The target is a bacterial TfoX N-terminal domain-containing protein.

Target sequence: MAAKTPKALDELTRTLLDRIEAHLPAGDLREAAMFGTHAVMVDEVMVIAVRKDHSLLVRVDADDDAALVARPEASRPDMGPRRSMGVGWIQVDAASLDDDGVLDFWVGQARRRFERHGPGTQPTA

Starting minibinder sequence: SRRAHRRLQRRLMREAREKVRQMRREGLLTPAARRFYRTFLRMARAYRDDDALRELFFIFLYEMDELAEAAQ

A model of the two together, with the target as the first chain:
């Protein structure tokens, strides 16, 4: 058998991915499974992901980061002891996402960041 | 740039190898951990976005720590 069906994608994760993708711009959307985290890629740039616990991992504009991470549903991503993804990466707790307004808000932040800093704005090496 | 991305990719693969070597020395490198490492290497070669590659690496380290804990 192909490596076991990737830990069957549970209904809540599938539903969250569908809700997220409905609010992203039309383009080359792709899902990438990363060890139980499911990332949504737009033009091969990761914009947002659903973690195993159904929280979101959101890339936000660094200029907005301080205000955004201060929100009650937000925190720094838990990547284990002494590990940090740094400014611009925010975890949104799963319980808050039952509210479509909250989901729409955070997807909007990821979209805002992508539109400002998408593939054509990266510094050259 | 493509050159800068390749440098990041090589660095993160080297760091992943060091994690695996440490787990082996400690007797914690189970068959499951070895399969997970091979999956990481395959995915790391495929990613072209530097931030996605960094995220993949941090998730890899987190999950390898979980696998090591389960082996103890």
């Amino acid at each position: 058998m192909a490596a076991k069906t990737p830990k069957a994608l549970d209904e809540l994760t599938r539903t969250l991915l569908d809700r997220i993708e409905a609010h992203l711009p039309a383009g080359d959307l792709r899902e990438a499974a990363m060890f139980g985290t499911h990332a949504v890629m737009v033009d091969e740039v990761m914009v947002i992901a659903v973690r195993k616990d159904h929280s979101l991992l959101v890339r936000v504009d660094a200029d907005d980061d301080a205000a955004l991470v201060a929100r009650p549903e937000a925190s720094r991503p838990d990547m284990g002891p002494r590990r940090s993804m740094g400014v611009g990466w925010i975890q949104v707790d799963a319980a808050s996402l039952d509210d479509d307004g909250v989901l729409d808000f955070w997807v909007g932040q990821a979209r805002r960041r992508f539109e400002r800093h998408g593939p054509g704005t990266q510094p050259t090496a | 740039s493509r050159r800068a991305h390749r440098r990041l990719q090589r660095r993160l693969m080297r760091e992943a190898r060091e994690k695996v070597r440490q787990m082996r020395r400690e007797g914690l490198l189970t068959p499951a951990a070895r399969r997970f490492y091979r999956t990481f290497l395959r995915m790391a070669r495929a990613y072209r976005d530097d931030d996605a590659l960094r995220e993949l690496f941090f998730i890899f380290l987190y999950e390898m720590d979980e696998l090591a804990e389960a082996a103890q």

All structures and effects on binding here are computational judgments of a modelled interface, not measurements.

The first design puts leucine in place of Thr39 in the binder's helix 2 and tryptophan in place of Glu63 in helix 3. It ranks lower than the starting sequence, which remains the current lead. Both substitutions add hydrophobic surface, but neither binder is placed reliably on the target, so contacts cannot explain the result.

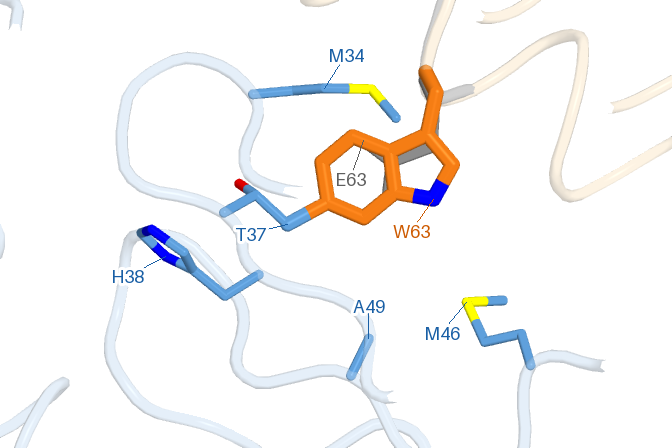
Tryptophan (orange) in place of binder Glu63 (gray), with the old binder overlaid on the new pose and target Met34, Thr37, His38 and Met46 in blue. Dashes in these pictures mark polar contacts in a single prediction; the text follows the consensus of the predictions, so the two can differ.

With histidine in place of Glu63 alone, predicted binding is weaker. Helix 3 loses a negative charge, but the binder's position stays too uncertain to say what the histidine meets.

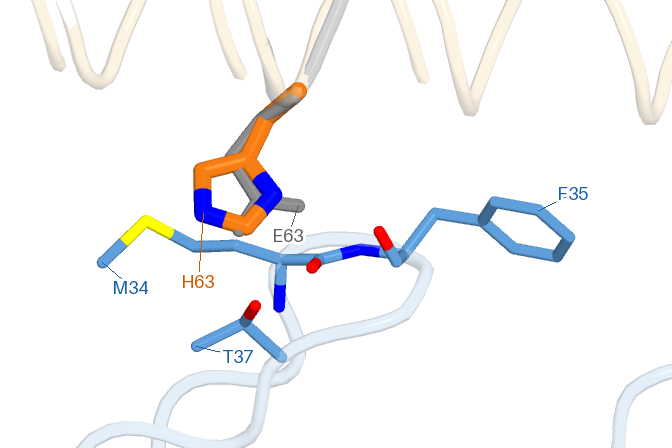
Histidine in place of binder Glu63, with the old binder overlaid on the new pose near target Met34, Phe35 and Thr37.

Arginine in place of Leu61, also in helix 3, is disfavored by the calculation. A hydrophobic side chain becomes long and positively charged, again without a trustworthy complex to interpret.

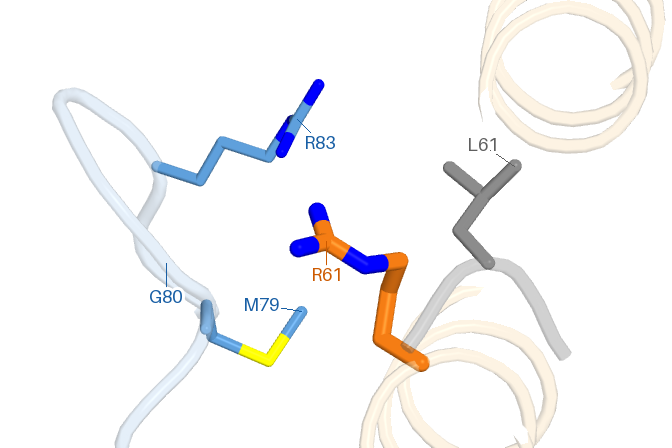
Arginine in place of binder Leu61, with target Met79, Gly80 and Arg83.

A design with glutamine in place of Asp65 ranks lower than the current lead. This helix 3 position stays polar but loses its charge. The docking is still unresolved, and the starting sequence is kept.

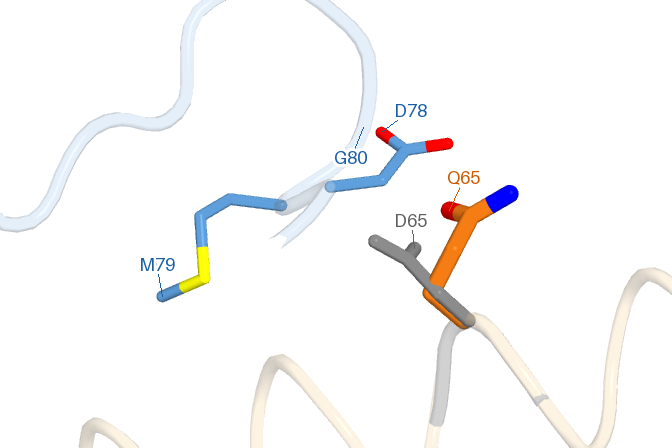
Glutamine in place of binder Asp65, with the old binder overlaid on the new pose near target Asp78, Met79 and Gly80.

With alanine in place of Phe36 in helix 2, the binder is predicted to bind far more tightly and becomes the current lead. It now takes a well-defined position, with Ala36 against target Phe35. The bulky phenylalanine may have occupied space that the target's ring needs, whereas a methyl group leaves room and still offers a nonpolar surface.

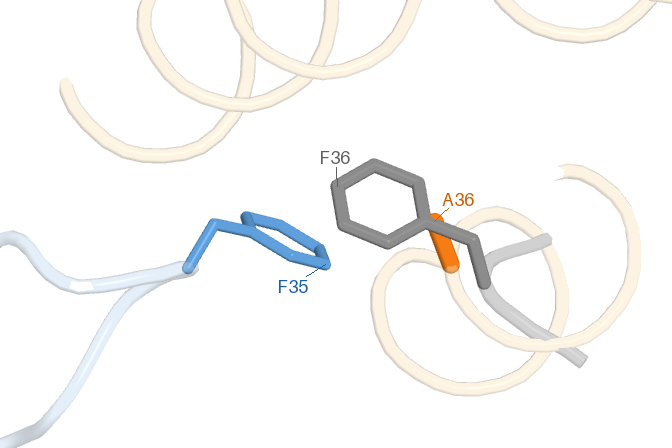
Alanine in place of binder Phe36, beside target Phe35.

Aspartate in place of Tyr62 in helix 3 makes predicted binding much weaker. The tyrosine lies against target Asp78 and Met79, while the short aspartate only grazes target Arg51 and Arg83. Elsewhere, binder Asp49 gives up target Val45 and its hydrogen bond to the Met46 backbone for a salt bridge with target Arg59. Losing the ring's broad surface appears to unsettle distant contacts too.

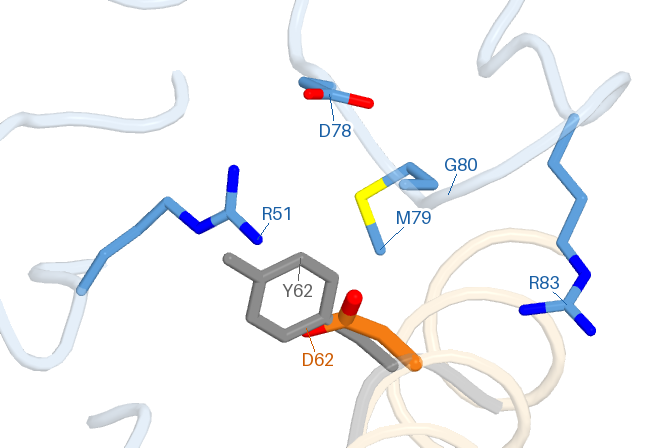
Aspartate in place of binder Tyr62, with target Arg51, Asp78, Met79 and Arg83.

Glutamine in place of Asp51, early in helix 3, is strongly disfavored by the calculation. The aspartate forms salt bridges with target Arg59 and Arg113 and rests against Trp89. Neutral glutamine keeps only a faint contact with Arg59, and the binder shifts, its Tyr47 and Asp49 losing packing. The negative charge probably anchors this end of the helix.

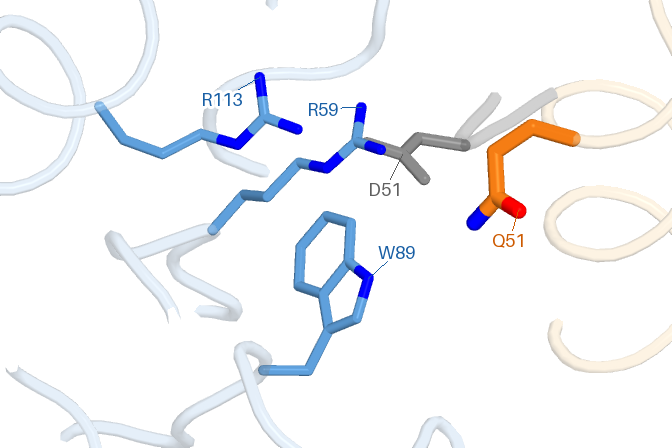
Glutamine in place of binder Asp51, with target Arg59, Trp89 and Arg113.

The next design combines alanine in place of Glu55 with histidine in place of Glu63, both in helix 3. It ranks higher, and both substitutions join Ala36 in the current lead. Glu55 holds a charge among target Met34, Met46, Leu57 and Trp89; alanine still touches Met46 and Trp89, plausibly without the cost of burying a carboxylate.

His63 keeps the contact with target Phe35 but loses the salt bridge to target Lys52, while binder Phe40 now reaches that same ring. Histidine alone ranks lower in the starting background, which hints that alanine helps, but neither is isolated in this one.

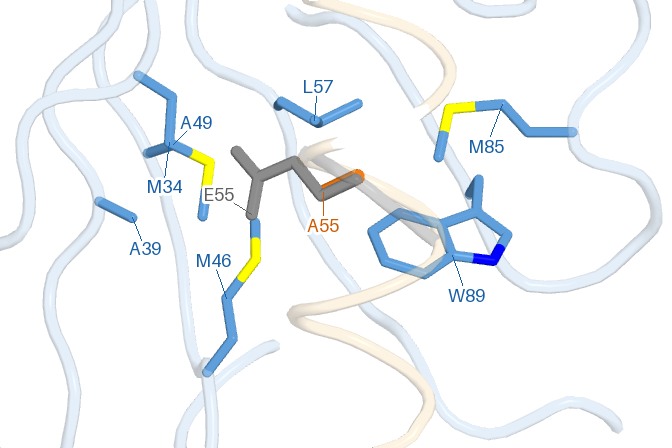
Alanine in place of binder Glu55, with target Met34, Met46, Leu57 and Trp89.

Leucine in place of Phe58, together with aspartate in place of Ile59, weakens predicted binding. On helix 3, the leucine keeps target Met79, Arg83 and Met85 but loses Ser84. The aspartate hydrogen bonds to target Thr37 and the Phe35 backbone, yet gives up isoleucine's packing with Met34 and Met79. New hydrogen bonds may not repay putting a charge in a greasy site, though either substitution could be responsible.

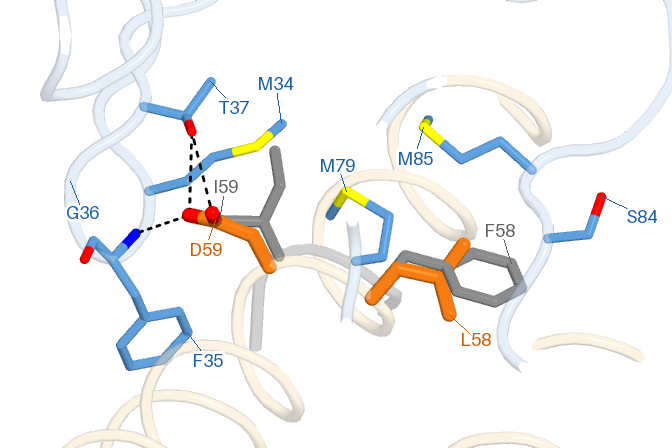
Leucine in place of binder Phe58 and aspartate in place of Ile59, with target Met34, Phe35, Thr37, Met79 and Met85.

Isoleucine in place of Phe60 in helix 3 ranks lower. Either side chain touches target Phe35, but binder Ile59 loses target Met79, even as binder Met43 and Ala52 gain contacts. Exchanging a flat ring for a branched chain may alter how the helix sits.

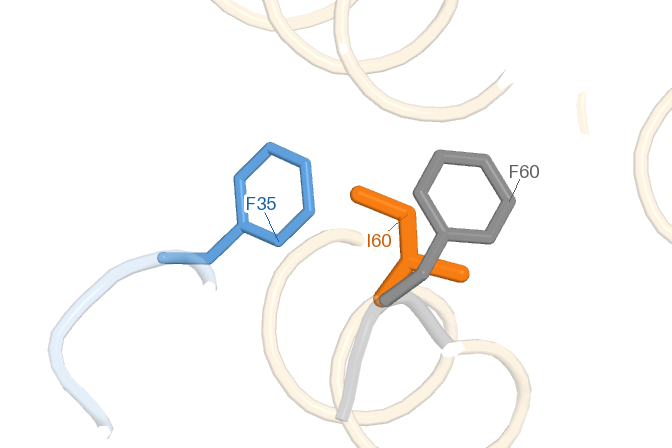
Isoleucine in place of binder Phe60, beside target Phe35.

Valine in place of Ile59 leaves predicted binding about the same, and the current lead stands. Shorter by one carbon, valine no longer reaches target Phe35 but retains Met34, Thr37 and Met79, which seems to be enough.

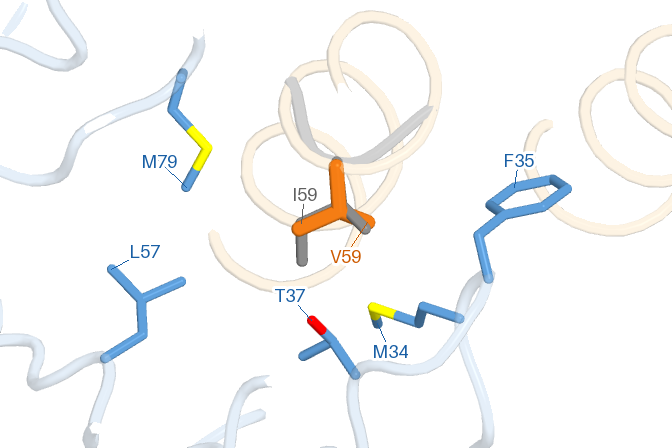
Valine in place of binder Ile59, with target Met34, Phe35, Thr37 and Met79.

A design pairing valine in place of Arg54 with isoleucine in place of Phe60 ranks level with the current lead and is not kept. Arg54, in helix 3, only brushes target Met85 and Trp89, whereas valine packs against Trp89. Ile60 still meets target Phe35, and binder Ile59 again loses target Met79. Since Ile60 alone ranks lower, valine's packing may offset its cost.

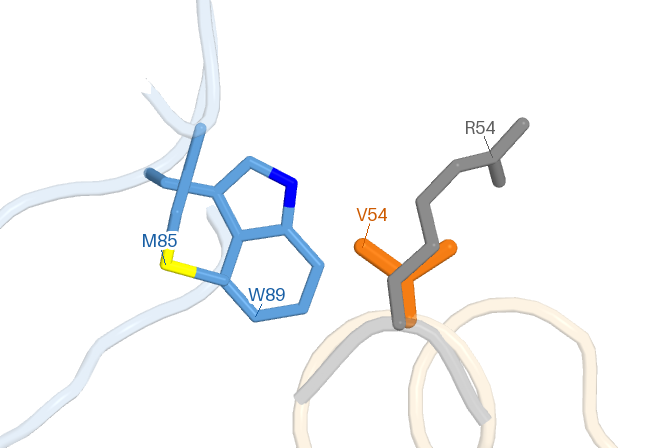
Valine in place of binder Arg54, with target Met85 and Trp89.

The calculation is essentially indifferent to glutamate in place of Asp49 combined with leucine in place of Arg54. From the loop before helix 3, either acid contacts target Val45 and hydrogen bonds to the Met46 backbone. Leucine, like arginine, hardly reaches target Met85 and Trp89. Neither is carried forward.

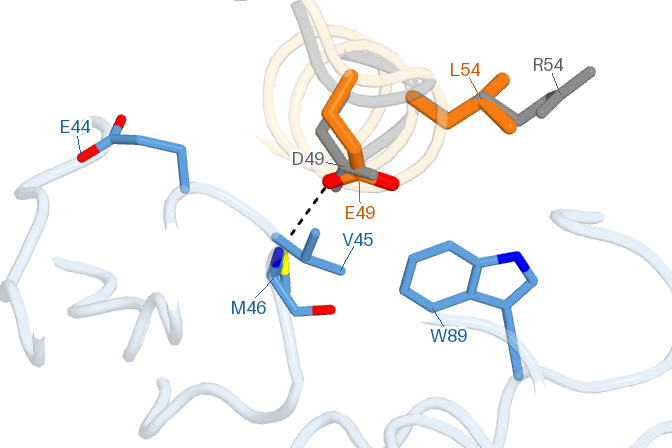
Glutamate in place of binder Asp49 and leucine in place of Arg54, with target Val45, Met46 and Trp89.

With leucine in place of Phe58 and histidine in place of Leu61, the design is predicted to bind more weakly. Histidine preserves the contact with target Arg83. As in the earlier Leu58 design, the contact with target Ser84 disappears and binder Ala55 parts from target Trp89. The repetition suggests that the ring matters, although Leu58 is never tested alone.

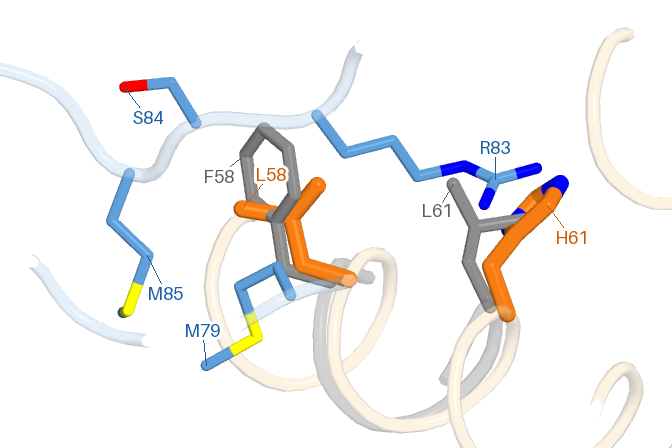
Leucine in place of binder Phe58 and histidine in place of Leu61, with target Met79, Arg83, Ser84 and Met85.

Tryptophan in place of both Lys19 in helix 1 and Arg54 in helix 3 leaves the ranking about unchanged. Replacing the lysine removes a like charge near target Arg83, but Trp19 only skims that residue, and Trp54 stays at the fringe of target Met85 and Trp89. The large rings apparently find little to cover, and the current lead stays.

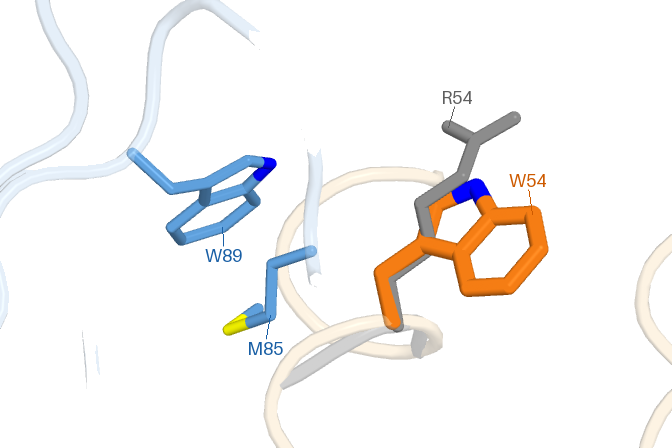
Tryptophan in place of binder Arg54, with target Met85 and Trp89.

Isoleucine in place of Met43 in helix 2 ranks far lower. Local contacts do not explain this, since isoleucine keeps target Met34 and adds Phe35. Farther off, binder Asp49 leaves target Val45 and the Met46 backbone for Arg59, and binder Asp51 loses its packing against that arginine. A branched side chain may fit poorly where flexible methionine sits, disturbing the nearby loop.

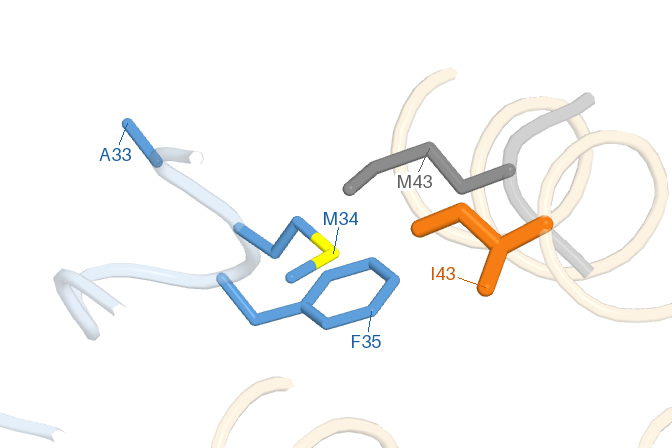
Isoleucine in place of binder Met43, with target Ala33, Met34 and Phe35.

Predicted binding holds steady with methionine in place of Leu61. Both lie against target Arg83, so either nonpolar chain seems adequate, and leucine is retained.

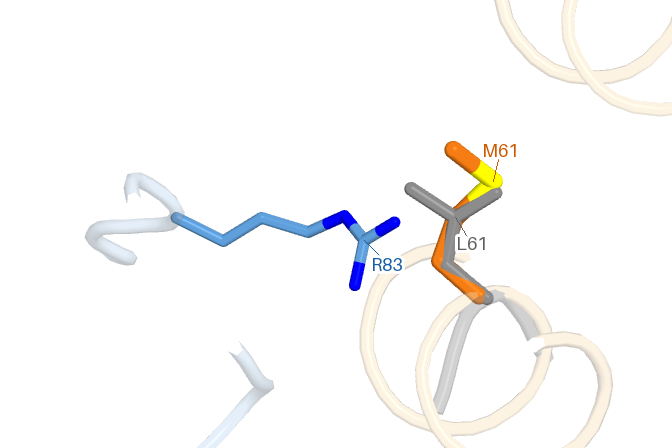
Methionine in place of binder Leu61, beside target Arg83.

Isoleucine in place of Thr39, with glutamate in place of Tyr62, is disfavored by the calculation. Position 39 still touches target Phe35, though binder Phe40 and Leu56 lose it. Glutamate trades tyrosine's packing against target Asp78 and Met79 for a salt bridge with target Arg51. The effects cannot be separated, but the earlier aspartate result also suggests that an acid is a poor substitute for this ring.

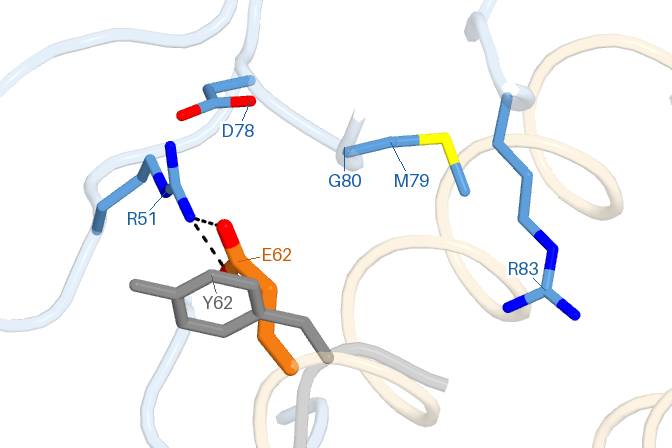
Glutamate in place of binder Tyr62, with target Arg51, Asp78, Met79 and Arg83.

A design with valine in place of Thr39 and tyrosine in place of Phe58 ranks about the same as the current lead and does not replace it. Valine, shaped like threonine, maintains the contact with target Phe35. Tyrosine preserves the ring's packing and adds a hydrogen bond to the backbone of target Ser84, perhaps worth little more than the bond to water it displaces.

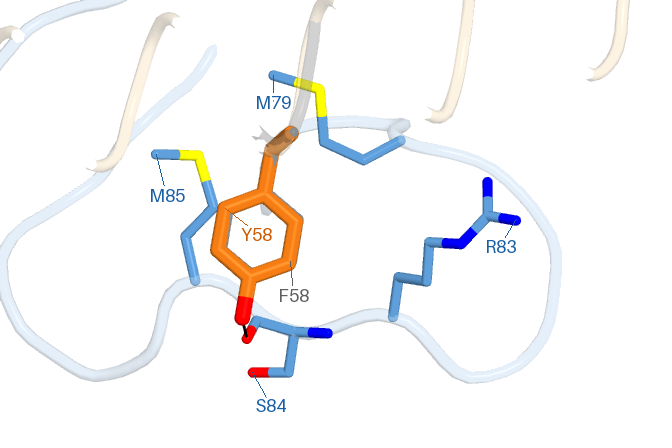
Tyrosine in place of binder Phe58, with target Met79, Arg83, Ser84 and Met85.

The best design overall carries alanine in place of Phe36, alanine in place of Glu55 and histidine in place of Glu63. It ranks far higher than the start and has a confidently modelled interface.

Final sequence: SRRAHRRLQRRLMREAREKVRQMRREGLLTPAARRAYRTFLRMARAYRDDDALRALFFIFLYHMDELAEAAQ

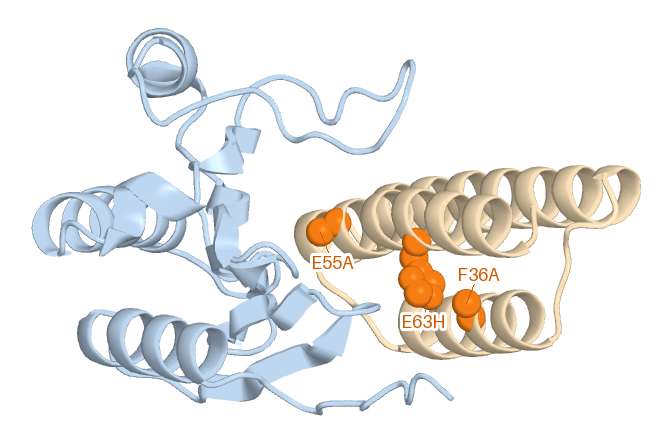
The final complex, with the target pale blue, the binder pale orange and side chains that differ from the start as orange spheres.

The predictions favor a binder that surrounds target Met34 and Phe35 with largely nonpolar side chains from helices 2 and 3. On the binder, that means a small residue at 36, flexible methionine at 43, isoleucine or valine at 59 and preferably phenylalanine at 60. Aromatic rings at binder positions 58 and 62 appear to suit the target loop around Met79, and alanine at 55, favored together with His63, fits against target Met46 and Trp89.

The favored polar anchors are binder Asp51, paired with target Arg59 and Arg113, and an acid at binder position 49 that reaches the backbone of target Met46. Binder positions 19, 39 and 54 tolerate some variation, and 61 accepts methionine. The calculations argue against bulk at 36, isoleucine at 43, a neutral amide at 51 and acids at 62 or, less certainly, at 55 and 59, even where an acid offers a new polar contact.